The target was elongation factor 1-beta from Archaeoglobus fulgidus.

Target sequence: MGSVMMKIRVMPSDVDVDLNEVLEKIKNIQMEGVEIRDSAIQPIAFGLKAIVLMAVMPDMEGIGDRYIEEIGKIEGVESVEIEDMELL

Starting nanobody, numbered sequentially along the chain: QVQLVESGGGLVQPGGSLRLSCAASGRLFDDPSSVVNAWFRQAPGQGLEAVATILGSGAIRYYADSVKGRFTISRDNSKNTLYLQMNSLRAEDTAVYYCAAASEYNPSKHYWGQGTLVTVSS

This is the structural model for those sequences.
Amino acid sequence: MGSVMMKIRVMPSDVDVDLNEVLEKIKNIQMEGVEIRDSAIQPIAFGLKAIVLMAVMPDMEGIGDRYIEEIGKIEGVESVEIEDMELL
Amino acid sequence: QVQLVESGGGLVQPGGSLRLSCAASGRLFDDPSSVVNAWFRQAPGQGLEAVATILGSGAIRYYADSVKGRFTISRDNSKNTLYLQMNSLRAEDTAVYYCAAASEYNPSKHYWGQGTLVTVSS
């Protein structure tokens, strides 16, 4: 009780960004209570791909925003958006 | 049914500018936030090259390295029109330019215009 699952979409800064490298850097983010339950590299259109994550974290003010911010600091990341949120 | 029609191509000198337009019809643009648009080009004897892509209701844009800083993709969702502003044109920009669209709801289905020729020559 007190956890949230977030579906997060990470867009690359360029079509040629190695999203596998970006995903590995995302997995290496050390943030208390945050756990990636699933991840995929999904095509969008016209050769553009995105990373989609399912992440679980404590339902605490600010933790989701901090996680989004940490992902955004990674080289090769253009945008990070929460697509869906669900209390667990 | 979706139709895309490009216009604005022509002959221009190096260093000049052109604005390409792509008029869209059909129900694809009923939800503009789900639409990905792109410009592609094909130079004589060359393959198809992605030039620019726009999505997220126009907030997210990608450019080929060869056109960064010179070309700007934009769209006017109220008019169902996609634009490519091309500045500082070079001879190597000579190509047929194609407008393309896809929905994020069915991203493998692509719609294409017939193309508009841009010639950059002194």
């Amino acid at each position: 009780m007190g956890s949230v699952m977030m579906k997060i979409r990470v867009m690359p800064s360029d079509v040629d960004v190695d999203l596998n490298e970006v995903l590995e850097k995302i997995k290496n983010i050390q943030m208390e209570g945050v756990e990636i339950r699933d991840s995929a590299i999904q095509p969008i259109a016209f050769g553009l791909k995105a990373i989609v994550l399912m992440a679980v974290m404590p339902d605490m003010e600010g933790i989701g925003d901090r996680y989004i911010e940490e992902i955004g600091k990674i080289e090769g990341v253009e945008s990070v958006e929460i697509e869906d949120m669900e209390l667990l | 049914q979706v139709q895309l029609v490009e216009s604005g191509g022509g002959l221009v000198q190096p260093g000049g500018s052109l604005r390409l337009s792509c008029a869209a019809s059909g129900r694809l643009f009923d939800d503009p936030s789900s639409v990905v648009n792109a410009w592609f080009r094909q130079a004589p004897g060359q393959g198809l090259e992605a030039v620019a892509t726009i999505l997220g209701s126009g907030a997210i844009r990608y450019y080929a390295d060869s056109v960064k800083g010179r070309f700007t993709i934009s769209r006017d969702n109220s008019k169902n029109t996609l634009y490519l502003q091309m500045n500082s044109l070079r001879a190597e920009d000579t190509a047929v330019y194609y407008c393309a669209a896809a929905s994020e709801y069915n991203p493998s289905k692509h719609y294409w215009g017939q193309g508009t020729l841009v010639t950059v020559s002194s």

Every structure and binding effect described here came from computation, and none was measured.

The first variant made four changes to the binder: G to R at position 58, S to L at 103, E to M at 104 and H to N at 110. It was predicted to bind more tightly than the starting design. In CDR3, E104 had formed a salt bridge with target R9 and rested against I44, whereas M104 lay against both without the charge pairing. R58 reached target E81, L103 grazed target I44, and N110 made less contact with target F46 than the histidine had.

Elsewhere, binder I60 met target S79, and binder Y105 settled against target I44 with a backbone-to-backbone hydrogen bond. A closer fit of CDR3 along that strand may have helped, but no single change could be credited. This variant became the parent, the running best on which further changes were made.

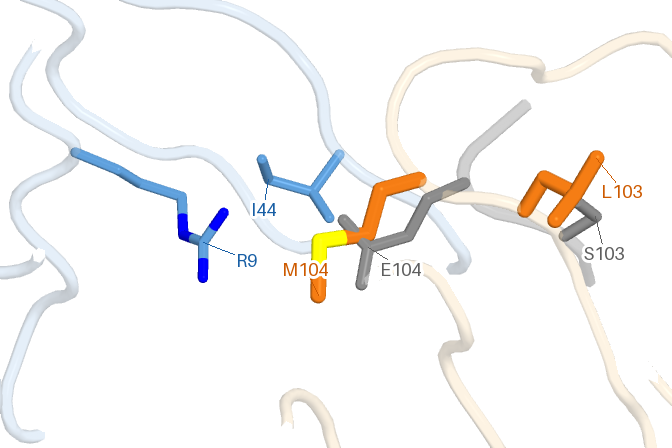
E to M at position 104 and S to L at 103 beside target R9 and I44, with old side chains gray, new ones orange and target residues blue. Dashes in these pictures mark polar contacts in a single prediction; the discussion ignores those that don't recur across predictions.

The next variant combined P to V at position 32, V to R at 35, R to G at 58 and M to I at 104. It came out far behind the parent in the prediction. Binder P32 and V35 had had no lasting contact with the target, while R58 had touched target E81 and M104 had covered target R9 and I44. The variant could not be placed reliably on the target, so the cause remained open.

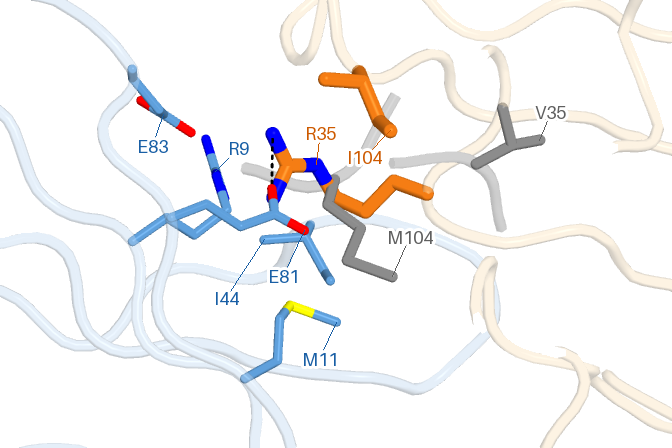
V to R at position 35 and M to I at 104, with the old binder overlaid on the new pose near target R9, M11, I44, E81 and E83.

Changing V to L at position 36, in CDR1, was predicted to weaken binding greatly. The valine had sat against target A45 and F46, and with leucine no trustworthy pose emerged. Both residues are hydrophobic, but leucine is longer and branches farther from the backbone, which suggested a site with little room for a different shape.

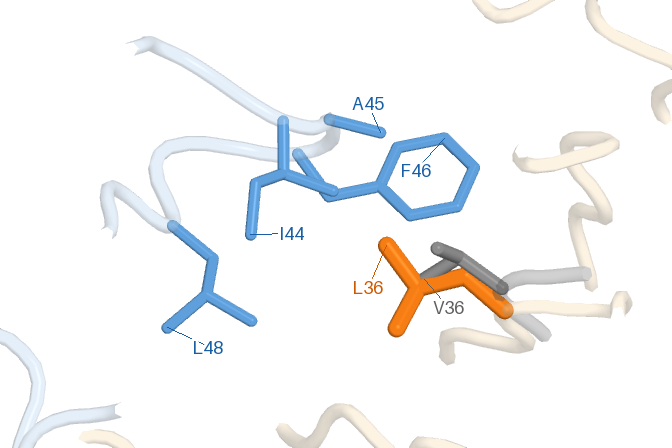
V to L at position 36, with target I44, A45, F46 and L48.

A change of D to S at position 30 left predicted binding about the same, and the parent was kept. Neither side chain at this CDR1 position engaged the target consistently. Binder S57 gained a hydrogen bond to target E81, without evident benefit.

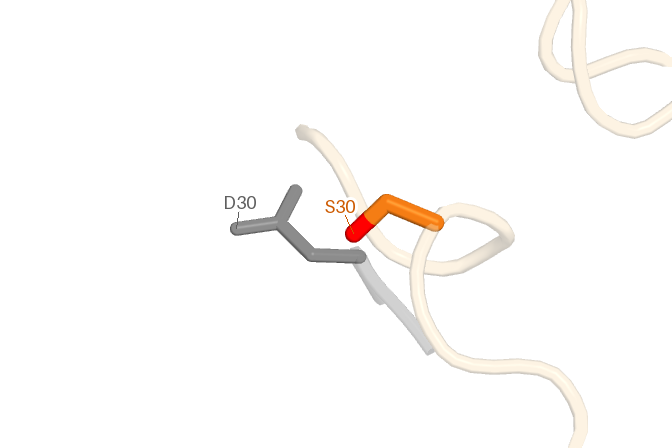
D to S at position 30, with no target residue near enough to show.

The variant with A to L at position 101 was level with the parent by the score and was not adopted. Alanine and leucine both only brushed target F46, so the extra hydrophobic bulk in CDR3 apparently found little more surface to cover.

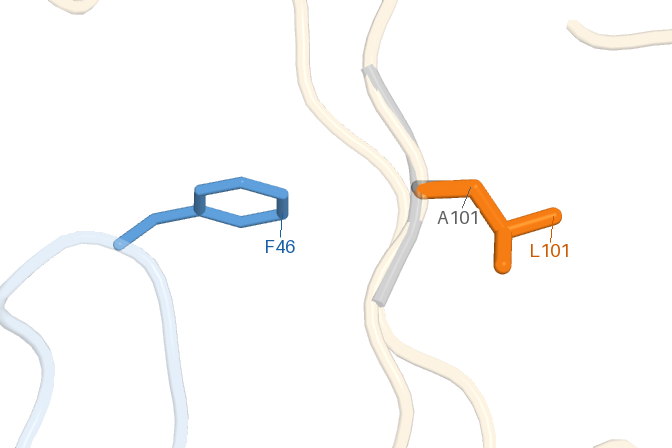
A to L at position 101 beside target F46.

Changing S to I at position 34 was expected to make little difference, and the serine stayed. This CDR1 position had no steady contact with the target in either form. Binder R58 gained a salt bridge with target E81 while binder I60 came away from target S79, shifts that may have been minor or may have offset each other.

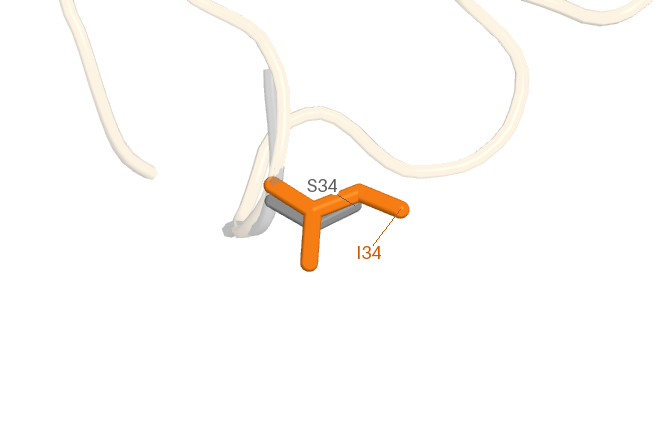
S to I at position 34, with no target residue within drawing range.

Another variant carried I to Y at position 60, Y to L at 62, M to K at 104 and N to W at 110. It was far inferior by the score, and its placement was too uncertain for new contacts to be read. In the parent, I60 had lain against target M11 and S79, while Y62 had spread over target M11, P12, D14, V15 and L48 and hydrogen-bonded to the P12 backbone. M104 had met target R9 and I44, and N110 had skimmed target F46.

Leucine could not supply the tyrosine's ring or hydroxyl, lysine would bring a positive charge near target R9, and the larger residues at 60 and 110 might crowd the interface. Any of these could have contributed.

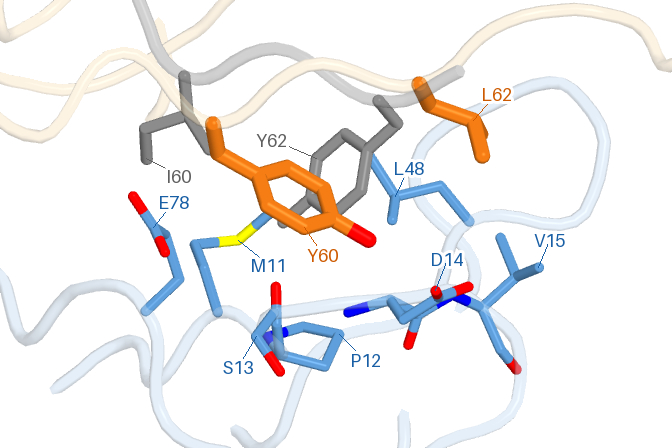
I to Y at position 60 and Y to L at 62, with target M11, P12, S13, D14, V15, L48 and E78.

On its own, I to S at position 60 was predicted to weaken binding. Isoleucine had rested on target M11 and S79, whereas the small, polar serine only grazed E78 and S79. Binder L55 picked up target I44, and binder Y105 left target V52 and E83 to lie against R9 and hydrogen-bond with it. Lost hydrophobic cover over target M11 was a plausible cause, though the rearrangement may also have mattered.

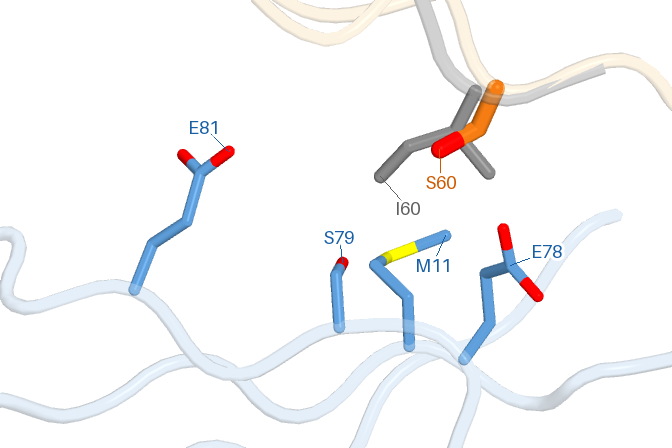
I to S at position 60 near target M11, E78, S79 and E81.

The variant with M to I at position 104 came out behind in the prediction. Methionine had stretched across target R9 and I44, but isoleucine scarcely reached I44. Binder Y105 lost its backbone hydrogen bond to target I44, and binder I60 lost its hold on target M11 and S79. A shorter side chain branched next to the backbone seemed to fit here less well than flexible methionine.

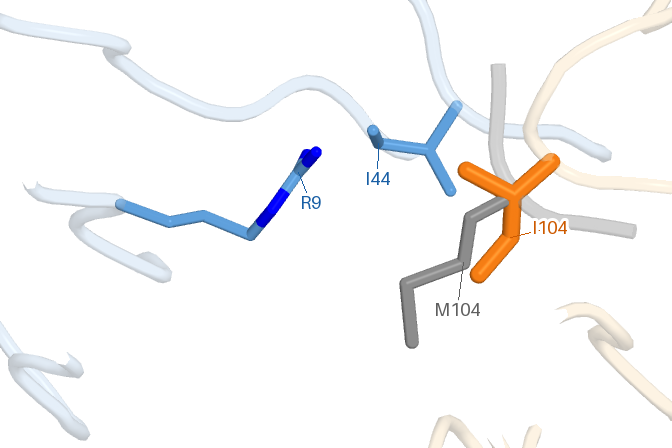
M to I at position 104 beside target R9 and I44.

Reverting R to G at position 58 had no clear effect on predicted binding, so the arginine remained. Its contact with target E81 vanished, binder I60 moved from target S79 to E78, and binder M104 and Y105 lost their contacts with target R9 and V52, respectively. The arginine therefore appeared dispensable in this parent.

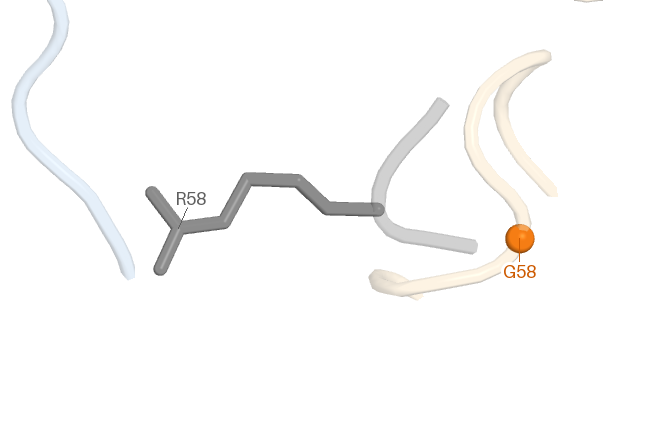
R to G at position 58, with the old binder overlaid on the new pose and no target residue close enough to draw.

Changing P to L at position 107 was predicted to strengthen binding. Proline had made no sustained contact, while leucine lay against target P43, next to the I44 already held by CDR3. The likely benefit was a longer hydrophobic patch along this strand, although removing proline may also have freed the loop's backbone. This variant became the parent.

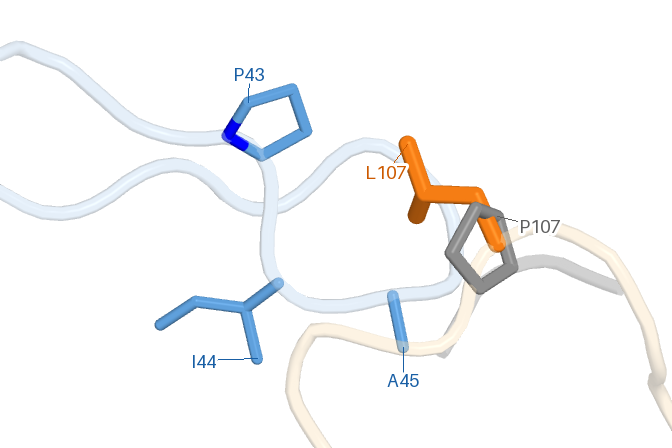
P to L at position 107, with target P43, I44 and A45.

In CDR2, L to I at position 55 came out about even with the new parent and was not carried forward. Leucine had touched target M11, and isoleucine touched both M11 and I44. Binder I60 also gained target E78, and binder Y105 gained target Q42, so added contacts did not necessarily improve the prediction.

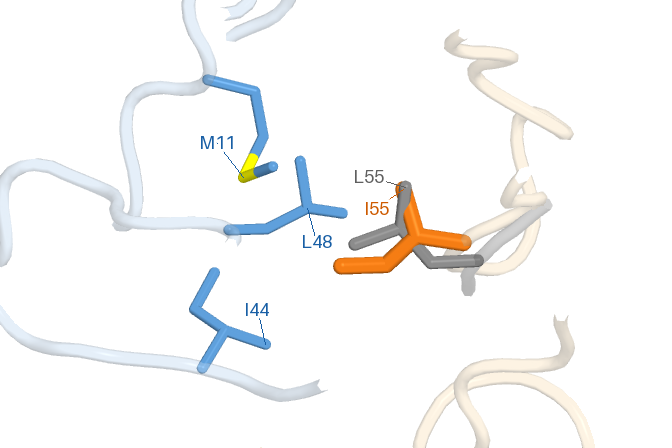
L to I at position 55 among target M11, I44 and L48.

The variant with M to Y at position 104 was predicted to bind more weakly. Tyrosine lay against target R9 and I44, as methionine had. Binder Y105 gained contact with target Q42, while binder Y62 lost contact with target D14. These contacts did not clearly explain the result, though a rigid ring may have been harder to accommodate than a flexible chain.

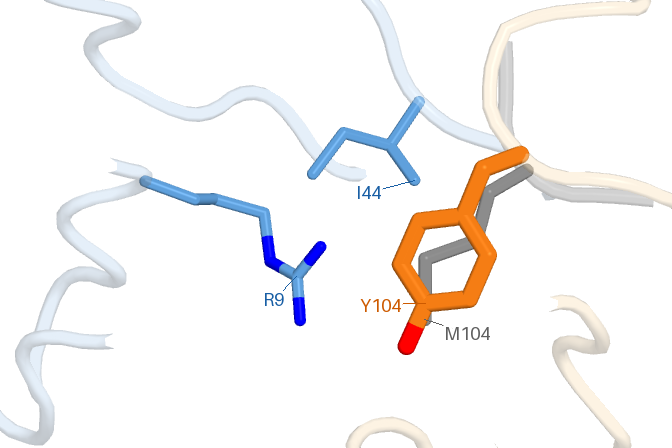
M to Y at position 104 beside target R9 and I44.

The change of V to L at position 36 was tried again, now in the parent carrying L107, and was expected to hurt severely. Valine had fitted against target A45 and F46, and leucine again gave no dependable pose. The repeat supported the inference that space there was tight.

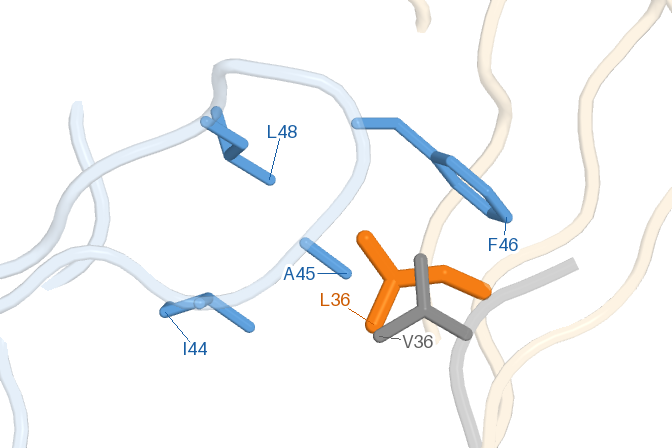
V to L at position 36 near target I44, A45, F46 and L48.

The variant with L to V at position 55 came out ahead in the prediction and became the parent. Both residues rested against target M11, so the contacts did not account for the gain. Isoleucine shares valine's branching near the backbone and had made no difference, which pointed tentatively to valine's smaller size.

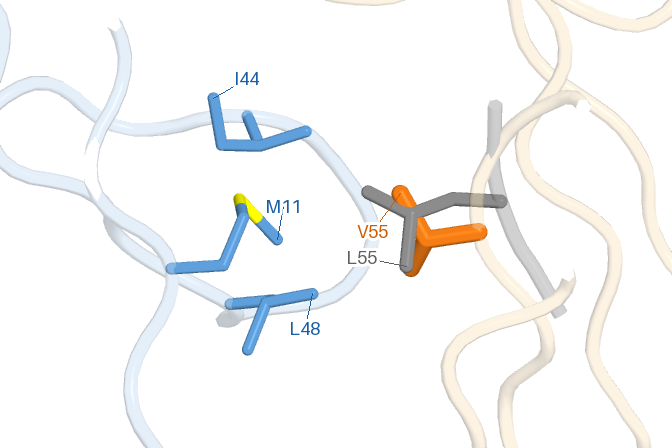
L to V at position 55 among target M11, I44 and L48.

The next variant combined R to G at position 58, L to D at 103, M to E at 104 and L to P at 107. It was predicted to bind far more weakly. G58 gave up the salt bridge that arginine made with target E81 in this parent, D103 lost leucine's light touch on target I44, and P107 only skimmed target P43 and I44. E104 regained the salt bridge with target R9 and still lay on I44, but it also sat near the like charges of target E81 and E83.

Binder Y62 no longer rested on target M11 and P12, and binder Y105 lost its backbone hydrogen bond to target I44. Charge repulsion and the loss of L107 were both plausible contributors, but their shares could not be separated.

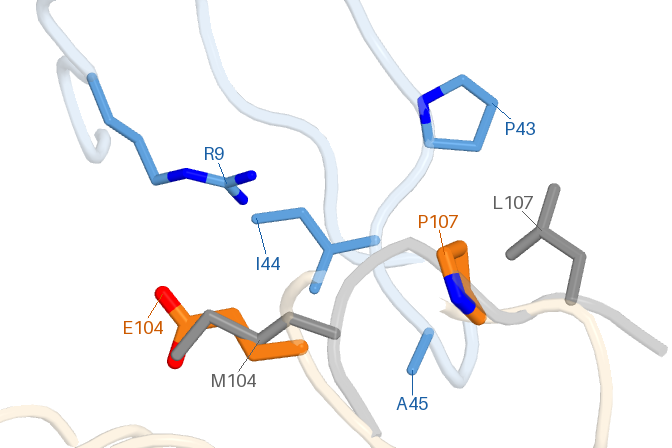
M to E at position 104 and L to P at 107, with target R9, P43, I44 and A45.

A variant with R to G at position 58, R to T at 61, M to I at 104 and N to T at 110 was inferior by the score. G58 lost the pairing with target E81, and I104 kept target I44 but not R9. Position 61 had no steady contact in either form, and T110 lay against target F46 as asparagine did in this parent. Binder I60 gained target E78 and S79, while binder Y62 slipped off target M11 and P12. The result agreed with the earlier cost of isoleucine at 104, without isolating it.

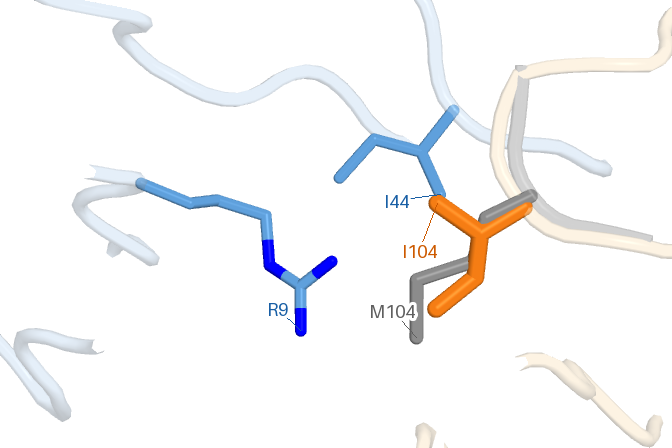
M to I at position 104, shown with target R9 and I44.

Changing N to M at position 37 was expected neither to help nor to hurt, and the parent was retained. Asparagine had had no regular contact, and methionine made only a glancing one with target F46, apparently too little to matter.

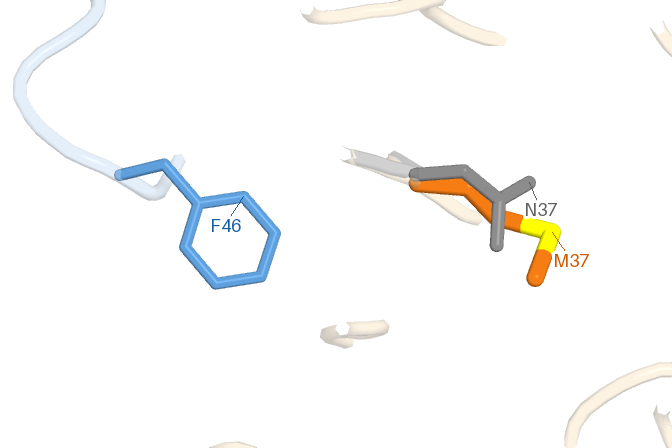
N to M at position 37 beside target F46.

The best design overall carried L to V at position 55, G to R at 58, S to L at 103, E to M at 104, P to L at 107 and H to N at 110. It was predicted to bind far more tightly than the starting nanobody, with moderate confidence in the modelled interface.

Final sequence: QVQLVESGGGLVQPGGSLRLSCAASGRLFDDPSSVVNAWFRQAPGQGLEAVATIVGSRAIRYYADSVKGRFTISRDNSKNTLYLQMNSLRAEDTAVYYCAAALMYNLSKNYWGQGTLVTVSS

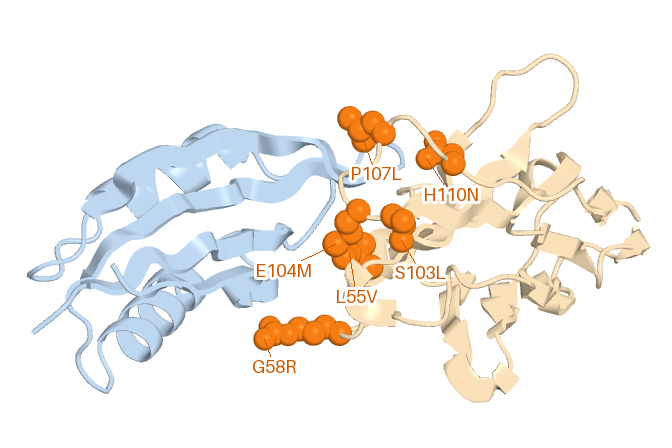
The whole final complex, with the target pale blue, the binder pale orange and side chains that differ from the start as orange spheres.

Overall, the predictions favored a closely fitted, largely hydrophobic interface. Target F46 was surrounded by binder V36, A38, F40, A100, A102 and N110, mostly small side chains, and valine was strongly preferred over leucine at 36. Target M11 was best covered by a compact valine at 55 and a hydrophobic isoleucine at 60, alongside binder Y62 and its hydrogen bond to the target P12 backbone. Along target P43 and I44, the predictions favored flexible methionine at 104, leucine at 107 and a loop that paired the backbone of binder Y105 with I44. Salt bridges joined binder K68 to target D14 and binder R58 to target E81, though K68 was never varied and R58 appeared optional.

The single changes to avoid were leucine at 36, serine at 60, and isoleucine or tyrosine at 104. On the less direct evidence of combined changes, the predictions also favored keeping the tyrosine at 62 and leaving positions 103 and 104 uncharged.